# Nanobody edits at the interface with stress response protein NhaX

The target is stress response protein NhaX from Nitrososphaeria.

Target sequence, possibly one domain of the protein: MIKNILVTDDGTEVSNRAFEVASEIAKPCDAHVTLLYVVDLIEDPNTMIFGNNKDLIEKAKLMNLKTSKENQWIKKVQQNINKLNQQNITSESICLTGNAAEKILEYASTKKVDMIVKGSSNRLKGISKIKALGSVTRKVSELADCPVLIVH

Starting nanobody, numbered sequentially along the chain: QVQLVESGGGLVQPGGSLRLSCAASGSIVGKKVMGWYRQAPGKQRELVAHILPSGSTDYADSVKGRFTISRDNAKNTVYLQMNSLKPEDTAVYYCNETIRITIDGTPRLLENGNSWGQGTQVTVSS

Predicted structure:
Amino acid sequence: MIKNILVTDDGTEVSNRAFEVASEIAKPCDAHVTLLYVVDLIEDPNTMIFGNNKDLIEKAKLMNLKTSKENQWIKKVQQNINKLNQQNITSESICLTGNAAEKILEYASTKKVDMIVKGSSNRLKGISKIKALGSVTRKVSELADCPVLIVH
Amino acid sequence: QVQLVESGGGLVQPGGSLRLSCAASGSIVGKKVMGWYRQAPGKQRELVAHILPSGSTDYADSVKGRFTISRDNAKNTVYLQMNSLKPEDTAVYYCNETIRITIDGTPRLLENGNSWGQGTQVTVSS
């Protein structure tokens, strides 16, 4: 029985389609929808804090960046919450900081989520430019212990 | 657009009690997260209490044990019972629908795009 659906957001257009697909599933199932966003602050190893506290200015910049990403997500998620409310779909919205695949998998397992709905991040690989799943999507689809719906 | 009308405020001595009411023009009580907010002079508006559609409630630490949020779904009304009032509770009190999000395990309630009512003044002074 699908009663708890986890929808992930990574800021891409395909994530918007994943939200819409999850909404279409949730309504006939009378399911609760969790909207999950993960802030990944590790974007460039050369700019990350390396093991010591004397970079207090850089910690402040990192906190400002985290806050900016959170605020951008809040604007988007309010629109999605309003859409779910109009359909009488109960929801909650969660922002986590850390590695996206790890946080998604940990949340889904700990909260016993019935289904994950995630937009794919496609990458072009090799000379032929064949599309392939990004590392987050591959890890989630391979390691989740619940159904995973990947939306292209 | 849903209209919200707050009432029940007044002047009270420390240790006193008041019961605030919030009448909604639309059928949203019991279907949405409803919250009571307050704004003291020169301060930002803060969430005091909220009630989920399930009936579950939560409170700011500063009022926990003294305030009780409740509702009457048939009257489309939310209440705030305030006991053991302190001078620091002096503020204009508002109700509104809230949007609940969680950031790194910490709940944050956001204003839904509804207009705020005029609020009801609570003054606690000796």
């Amino acid at each position: 029985m699908i009663k708890n659906i986890l929808v992930t957001d990574d800021g891409t257009e395909v994530s918007n389609r994943a939200f819409e697909v999850a909404s279409e599933i949730a309504k006939p199932c009378d399911a609760h929808v969790t909207l999950l966003y993960v802030v990944d602050l590790i974007e460039d190893p050369n700019t990350m804090i390396f093991g010591n506290n004397k970079d207090l200015i850089e910690k402040a910049k990192l906190m400002n960046l985290k806050t900016s990403k959170e605020n951008q997500w809040i604007k988007k998620v309010q629109q999605n919450i309003n859409k779910l409310n109009q359909q009488n779909i109960t929801s909650e919205s969660i922002c986590l900081t850390g590695n996206a695949a790890e946080k998604i998998l940990e949340y889904a397992s700990t909260k016993k989520v019935d289904m994950i709905v995630k937009g794919s991040s496609n990458r072009l690989k090799g000379i032929s430019k064949i599309k392939a799943l990004g590392s987050v999507t591959r890890k989630v689809s391979e390691l989740a212990d619940c159904p995973v719906l990947i939306v292209h | 657009q849903v209209q919200l009308v707050e009432s029940g405020g007044g002047l009270v001595q420390p240790g006193g009690s008041l019961r605030l009411s919030c009448a909604a023009s639309g059928s949203i009580v019991g279907k949405k997260v409803m919250g009571w907010y307050r704004q003291a002079p020169g301060k930002q508006r803060e969430l005091v209490a909220h009630i989920l559609p399930s009936g579950s409630t939560d409170y700011a630490d500063s009022v926990k044990g003294r305030f009780t949020i409740s509702r009457d779904n048939a009257k489309n009304t939310v209440y705030l019972q305030m006991n053991s009032l302190k001078p620091e509770d002096t503020a204009v009190y508002y109700c509104n629908e809230t949007i609940r999000i969680t950031i790194d395990g910490t709940p944050r309630l956001l204003e839904n795009g509804n207009s705020w009512g005029q609020g009801t003044q609570v003054t606690v002074s000796s």

All structures and binding effects described here are computed predictions, not experimental observations.

## The CDR3 loop along the target's helix and strand

Round 1 changes binder isoleucine 99 to methionine, and with this edit the binder may well hold the target just as before, by prediction. Ile99, in the CDR3 loop, rests on Ile81 of a target helix. The longer, more flexible methionine keeps that contact and also reaches target Gln78 and Asn82. Both side chains are nonpolar, and the added reach toward polar neighbours seems to offer little. The starting design remains the best so far.

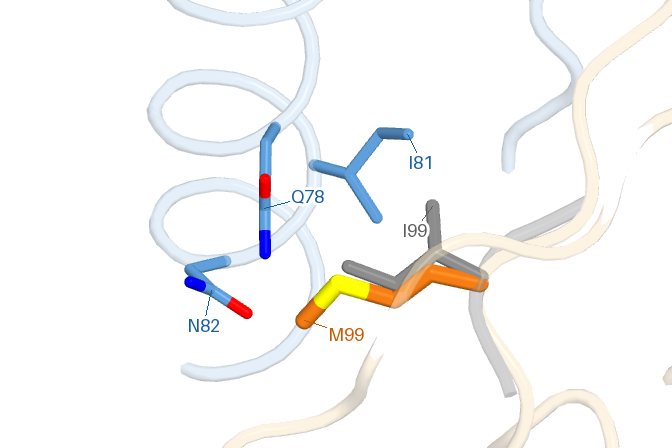
Isoleucine 99 to methionine beside target Gln78, Ile81 and Asn82, with the old side chain in gray, the new one in orange and target residues in blue. These views use one predicted model apiece and draw its polar contacts as dashes; some don't hold up in repeat predictions, and the text doesn't count them.

Round 2 introduces arginine 100 to lysine and isoleucine 103 to arginine, which together are predicted to impair binding severely. Binder Arg100 only grazes target Ser93, while Ile103 lies against target Cys95. The variant has no reliable modelled placement, so its contacts cannot be read. Lysine preserves the charge at 100, whereas arginine puts a charge at a nonpolar contact. That makes the edit at 103 the likelier cause, though the round does not separate them. Neither is kept.

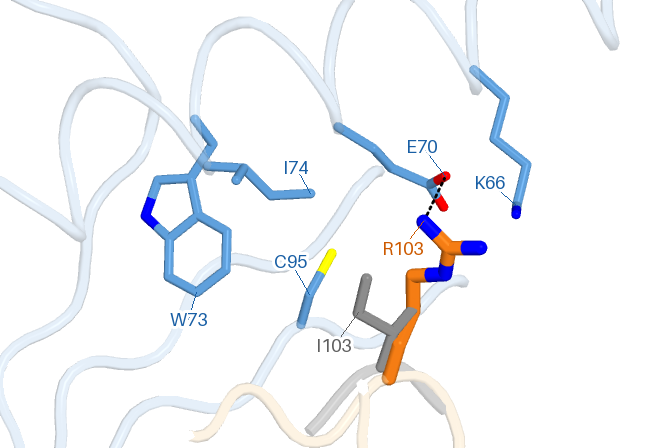
Isoleucine 103 to arginine, shown with target Lys66, Glu70, Trp73, Ile74 and Cys95.

Round 3 changes isoleucine 101 to aspartate, giving what is predicted to be a far poorer binder than the best design so far. Binder Ile101 sits against target Trp73 and Ile74 on the helix and Ser93 on the adjacent strand. With aspartate, no dependable complex emerges. Burying a carboxylate against this largely nonpolar surface would strip away its water without supplying an opposite charge, which probably explains the loss. Ile101 stays.

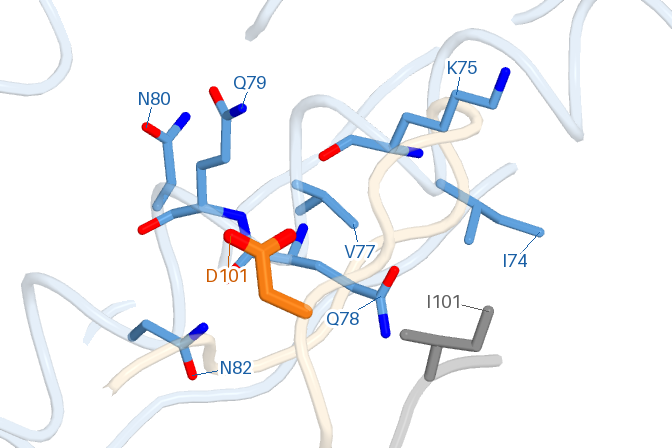
Isoleucine 101 to aspartate, laid onto the earlier design's pose, with target residues including Ile74, Val77 and Gln78.

Round 4 combines threonine 102 to leucine with glutamate 111 to isoleucine, and the predicted affinity roughly equals that of the best design so far. The backbone of binder residue 102 hydrogen-bonds to the backbone of target Ser93 and Cys95, much as neighbouring strands pair in a sheet. Leucine preserves this pairing and adds side-chain contact with target Ile94. At binder position 111, glutamate brushes target Gln78, while isoleucine makes no lasting contact. The edits may each matter little or may offset one another, and neither is carried forward.

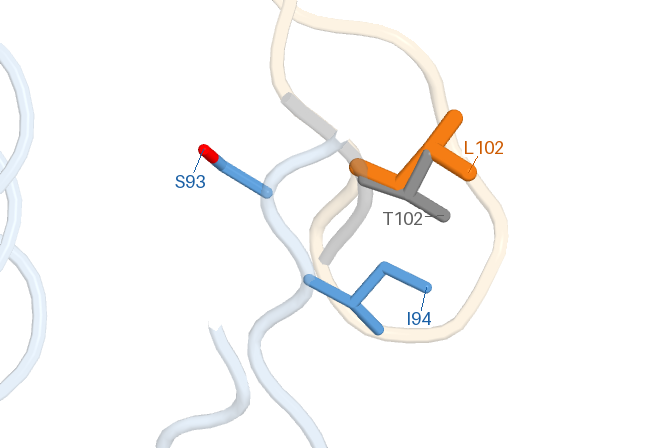
Threonine 102 to leucine beside target Ser93 and Ile94.

Round 5 pairs isoleucine 101 to aspartate with leucine 110 to glutamate, and predicted binding worsens sharply. The edits replace the binder's nonpolar contacts with target Trp73, Ile74 and Ser93 (from Ile101) and Gln78 (from Leu110) with acidic groups. Again the binder finds no convincing position on the target. Asp101 has this effect alone, so the round shows only that Glu110 does not rescue it. Both edits are dropped.

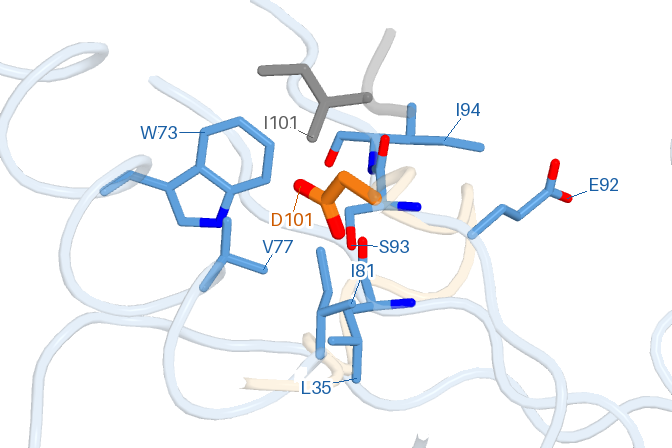
Isoleucine 101 to aspartate, laid onto the earlier design's pose, with target residues including Trp73, Val77, Ile81 and Ser93.

## CDR1 and the base of CDR3

Round 6 changes isoleucine 28 to aspartate and glutamate 97 to tyrosine, and the binder is predicted to grip the target much more tightly. Ile28, in the CDR1 loop, has no persistent target contact, but Asp28 hydrogen-bonds through its backbone to target Asn88. At the base of CDR3, binder Glu97 lightly touches target Asn85, and Tyr97 lightly touches both Asn82 and Asn85.

Much of the change appears at unedited residues. Binder Lys31 gains a salt bridge to target Asp30 and settles against Thr90, and binder Lys32 hydrogen-bonds to the backbone of target Asn85. The pair of edits therefore seems to help seat CDR1 as an additional anchor, although neither can be credited alone. Both are carried forward in the new best design so far.

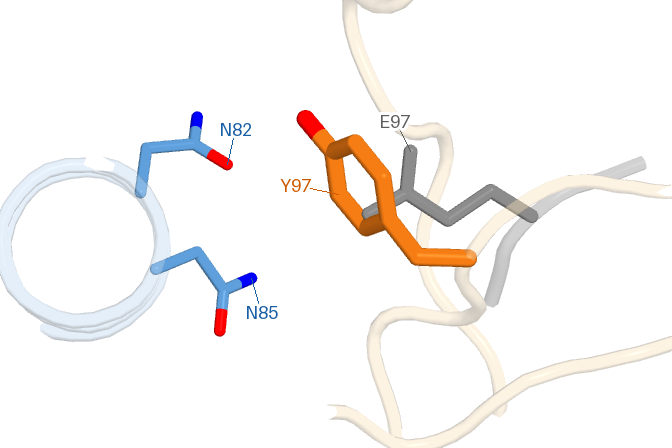
Glutamate 97 to tyrosine beside target Asn82 and Asn85.

## CDR3 around target Cys95

Round 7 introduces isoleucine 103 to phenylalanine, which has no clear predicted effect on binding. In the best design so far, binder Ile103 contacts target Trp73 and Ile74 as well as Cys95. The aromatic ring keeps Ile74 and Cys95 but exchanges Trp73 for Glu70. Nearby, binder Ile101 shifts from target Trp73 to Val77, and binder Ile99 from Ile81 to Gln78. The site appears to accommodate a larger nonpolar group by rearranging, with no net gain. Ile103 is retained.

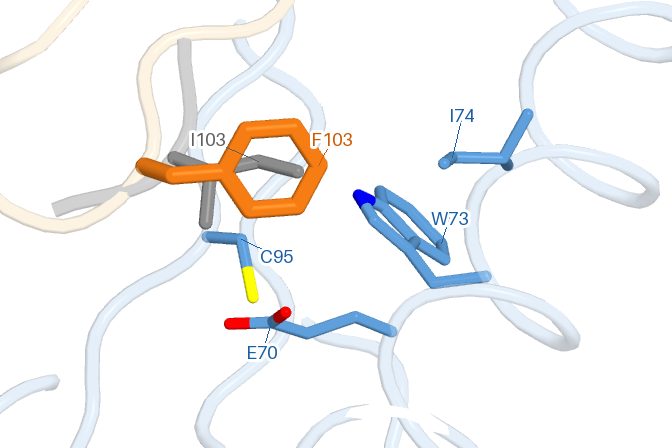
Isoleucine 103 to phenylalanine among target Glu70, Trp73, Ile74 and Cys95.

Round 8 makes the edits aspartate 28 to threonine and isoleucine 103 to valine, and the computed result is a binder on par with the best design so far. Binder Thr28 keeps the backbone hydrogen bond to target Asn88 and adds one from its side chain, which suggests that a negative charge is not essential here. The shorter Val103 retains target Cys95 but no longer reaches Trp73 or Ile74. A small gain could be masking a small loss. Neither edit is adopted.

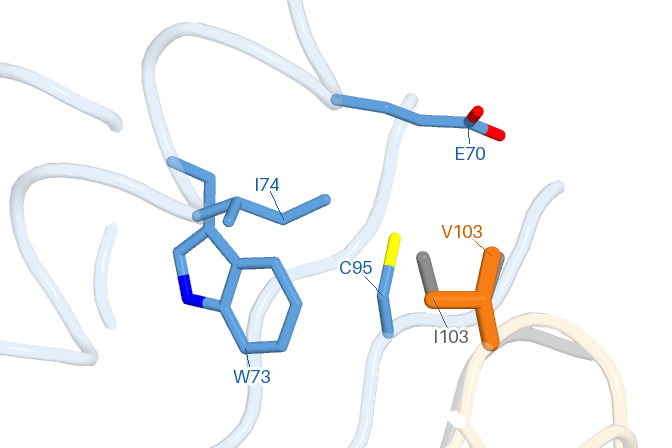
Isoleucine 103 to valine, shown with target Glu70, Trp73, Ile74 and Cys95.

Round 9 changes isoleucine 103 to threonine, and the predicted affinity trails that of the best design so far. Like valine, threonine keeps target Cys95 and gives up Trp73 and Ile74, while binder Ile99 picks up target Gln78. Threonine has nearly the shape of valine, with a hydroxyl in place of a methyl group. The contrast suggests that polarity matters more than size at 103, in line with the phenylalanine and arginine variants, although valine and arginine each came with another edit. Ile103 stays.

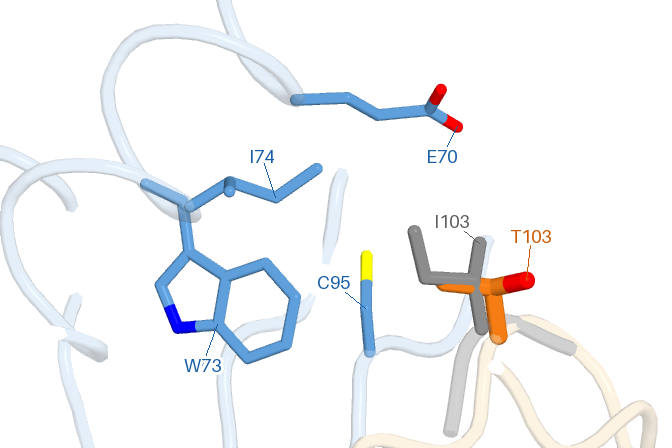
Isoleucine 103 to threonine, shown with target Glu70, Trp73, Ile74 and Cys95.

Round 10 combines lysine 32 to glutamate with aspartate 104 to tyrosine, and modelled binding worsens greatly. Binder Asp104 forms a salt bridge with target Lys66 and hydrogen-bonds to the side chain and backbone of Thr97, despite lying near the like-charged Glu70. Tyrosine keeps the backbone pairing with target Cys95, hydrogen-bonds to Glu70 and spreads over Lys66, Glu70 and Cys95 through Thr97. However, it forfeits the salt bridge and the bonds to Thr97.

In CDR1, Lys32 hydrogen-bonds to target Asn88 and the backbone of Asn85, whereas Glu32 only skims them. Binder Asp28 also loses its bond to Asn88, and Lys31 loses its hold on target Asp30 and Asn88. Broader packing apparently cannot make up for the polar contacts lost in both loops, though each edit's share is unknown. Both are discarded.

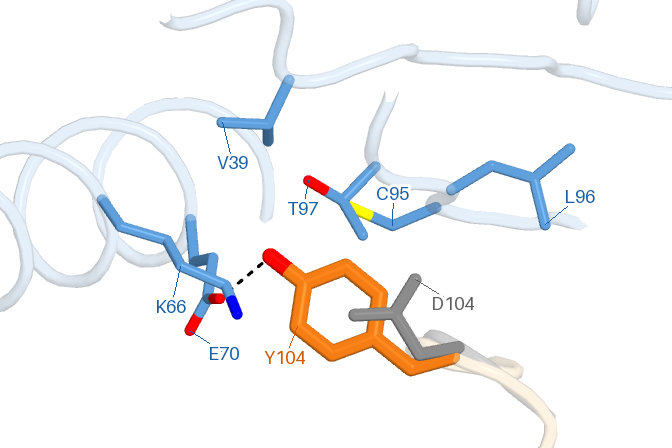
Aspartate 104 to tyrosine, with target residues including Lys66, Glu70, Cys95 and Thr97.

## The helix face around target Ile81

Round 11 changes tyrosine 97 to arginine and isoleucine 99 to histidine, and the binder is expected to bind the target far less tightly. Binder Arg97 keeps only a faint contact with target Asn85, and His99 still rests on Ile81. The losses lie mostly elsewhere: binder Asp28 releases target Asn88, Lys31 leaves Thr90, and Ile103 leaves Ile74. A new charge and a polar ring at the base of CDR3 may disturb how both loops sit, but their effects are not separated. Neither edit is kept.

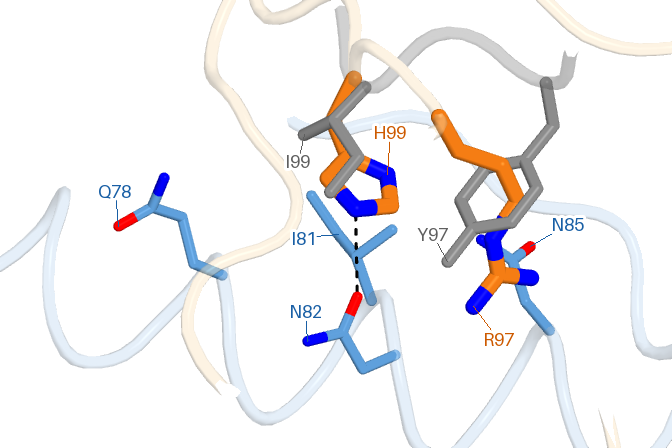
Tyrosine 97 to arginine and isoleucine 99 to histidine beside target Gln78, Ile81, Asn82 and Asn85.

Round 12 introduces isoleucine 99 to tyrosine, which on its own is predicted to impair binding heavily. Tyrosine still contacts target Ile81, and binder Ile103 gains target Glu70. CDR1, however, loses the bond from Asp28 to target Asn88, along with the salt bridge from Lys31 to Asp30 and the packing of Lys31 on Asn88. A rigid, bulky ring may shift the binder enough to loosen CDR1, which would fit both the histidine result and the tolerance of flexible methionine. Ile99 stays.

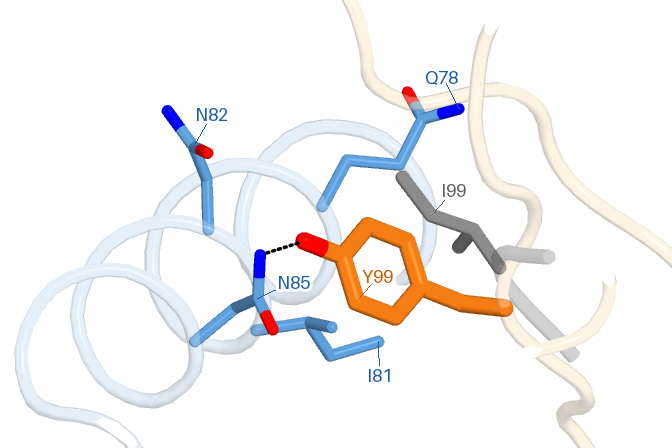
Isoleucine 99 to tyrosine beside target Gln78, Ile81, Asn82 and Asn85.

Round 13 pairs aspartate 28 to arginine with isoleucine 99 to proline, yielding a poorer predicted binder than the best design so far. Arg28 keeps the backbone bond to target Asn88, and Pro99 keeps the contact with Ile81. Binder Ser27 gains a hydrogen bond to Asn88, while Lys32 loses its own and Ile103 parts from target Trp73. Proline may constrain the CDR3 backbone unfavourably, or arginine may crowd positive charge near the CDR1 lysines. The contacts do not settle the question, and both edits are set aside.

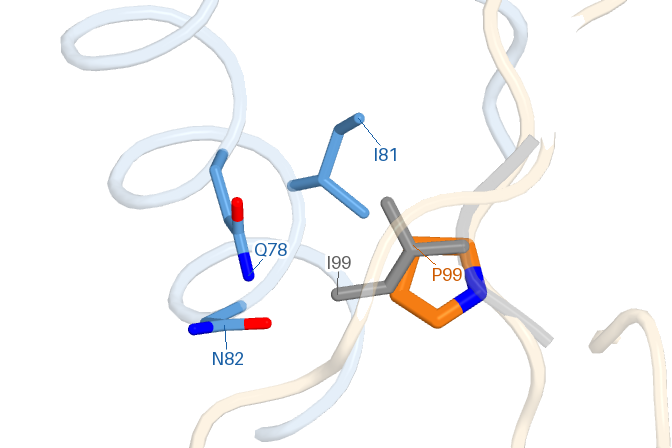
Isoleucine 99 to proline beside target Gln78, Ile81 and Asn82.

Round 14 changes glutamate 111 to aspartate, and the predicted affinity exceeds that of the best design so far. Either residue at this CDR3 position hydrogen-bonds through its backbone to target Gln78, so the edit shortens the side chain while preserving both charge and contact. Binder Ile99 gains target Gln78, and Ile103 loses Ile74. These shifts also occur in weaker variants and do not explain the gain, which may instead reflect a steadier loop. Asp111 is carried forward.

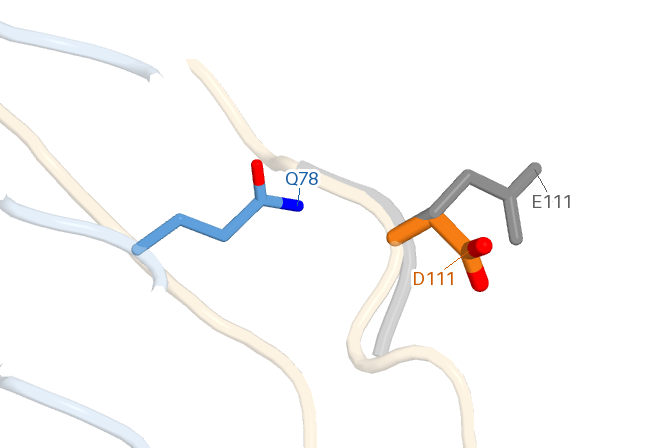
Glutamate 111 to aspartate beside target Gln78.

## The strand pairing at target Ile94

Round 15 combines threonine 102 to isoleucine with leucine 109 to methionine, and predicted binding improves. Binder Ile102 maintains the backbone pairing with target Ser93 and Cys95 and adds nonpolar contact with Ile94. Binder residue 109 has no sustained target contact before or after, and Leu110 loses target Ile74. Isoleucine branches close to the backbone, which suits a strand, so it is a plausible source of the gain. Yet leucine also reaches Ile94 in round 4 without a net benefit, and an indirect effect of Met109 cannot be excluded. Both edits are kept.

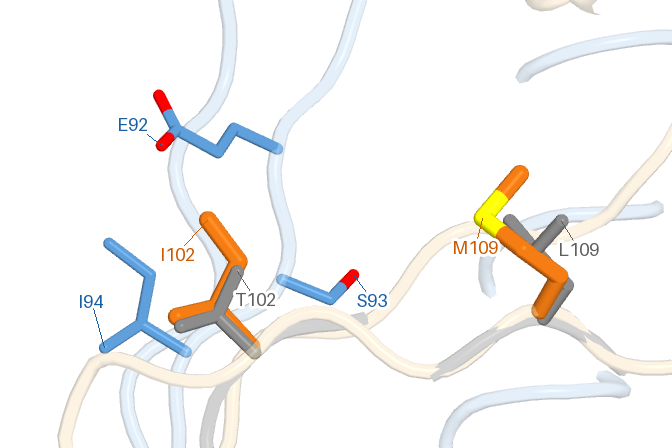
Threonine 102 to isoleucine and leucine 109 to methionine, shown with target Glu92, Ser93 and Ile94.

## The interface as a whole

The best design overall comes from round 15. It differs from the start at Asp28, Tyr97, Ile102, Met109 and Asp111, and it is predicted to bind far better, with a confidently modelled interface.

Final nanobody: QVQLVESGGGLVQPGGSLRLSCAASGSDVGKKVMGWYRQAPGKQRELVAHILPSGSTDYADSVKGRFTISRDNAKNTVYLQMNSLKPEDTAVYYCNYTIRIIIDGTPRMLDNGNSWGQGTQVTVSS

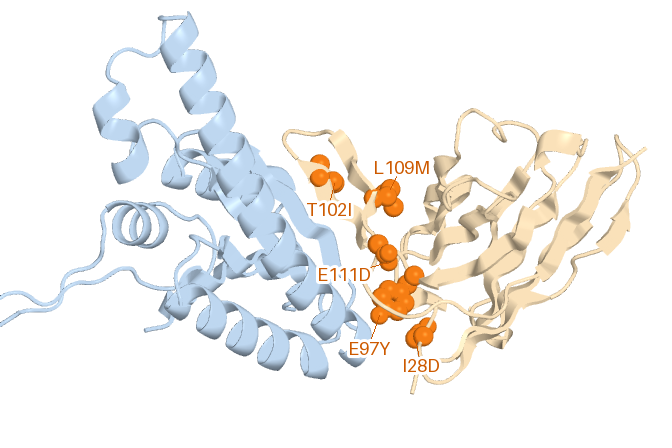
The whole final complex, with the target in pale blue, the binder in pale orange and the side chains that differ from the start as orange spheres.

The predictions favour a CDR3 that pairs its backbone with target Ser93 and Cys95 and presents nonpolar side chains along that stretch. Binder position 101 suits isoleucine against target Trp73 and Ile74, and isoleucine at 102 covers Ile94. Position 103 accepts nonpolar groups of several sizes, while position 99 prefers isoleucine or methionine against target Ile81.

Polar contacts frame this core. Binder Asp104 meets target Lys66 and Thr97, and the backbones of binder Asp111 and Asn112 bond to target Gln78 and Asn82, with aspartate preferred to glutamate at 111. In CDR1, the favoured arrangement has Lys31 paired with target Asp30, Lys32 bonded to Asn85 and Asn88, and a small polar residue at 28, accompanied by Tyr97 at the base of CDR3.

The predictions argue most directly against aspartate at binder position 101, threonine at 103 and tyrosine at 99. Paired edits add grounds for caution about arginine at 28, 97 or 103, histidine or proline at 99, and replacing Lys32 or Asp104. Across these rounds, extra contacts at one position do not suffice, and the favoured designs keep CDR1 and CDR3 seated together.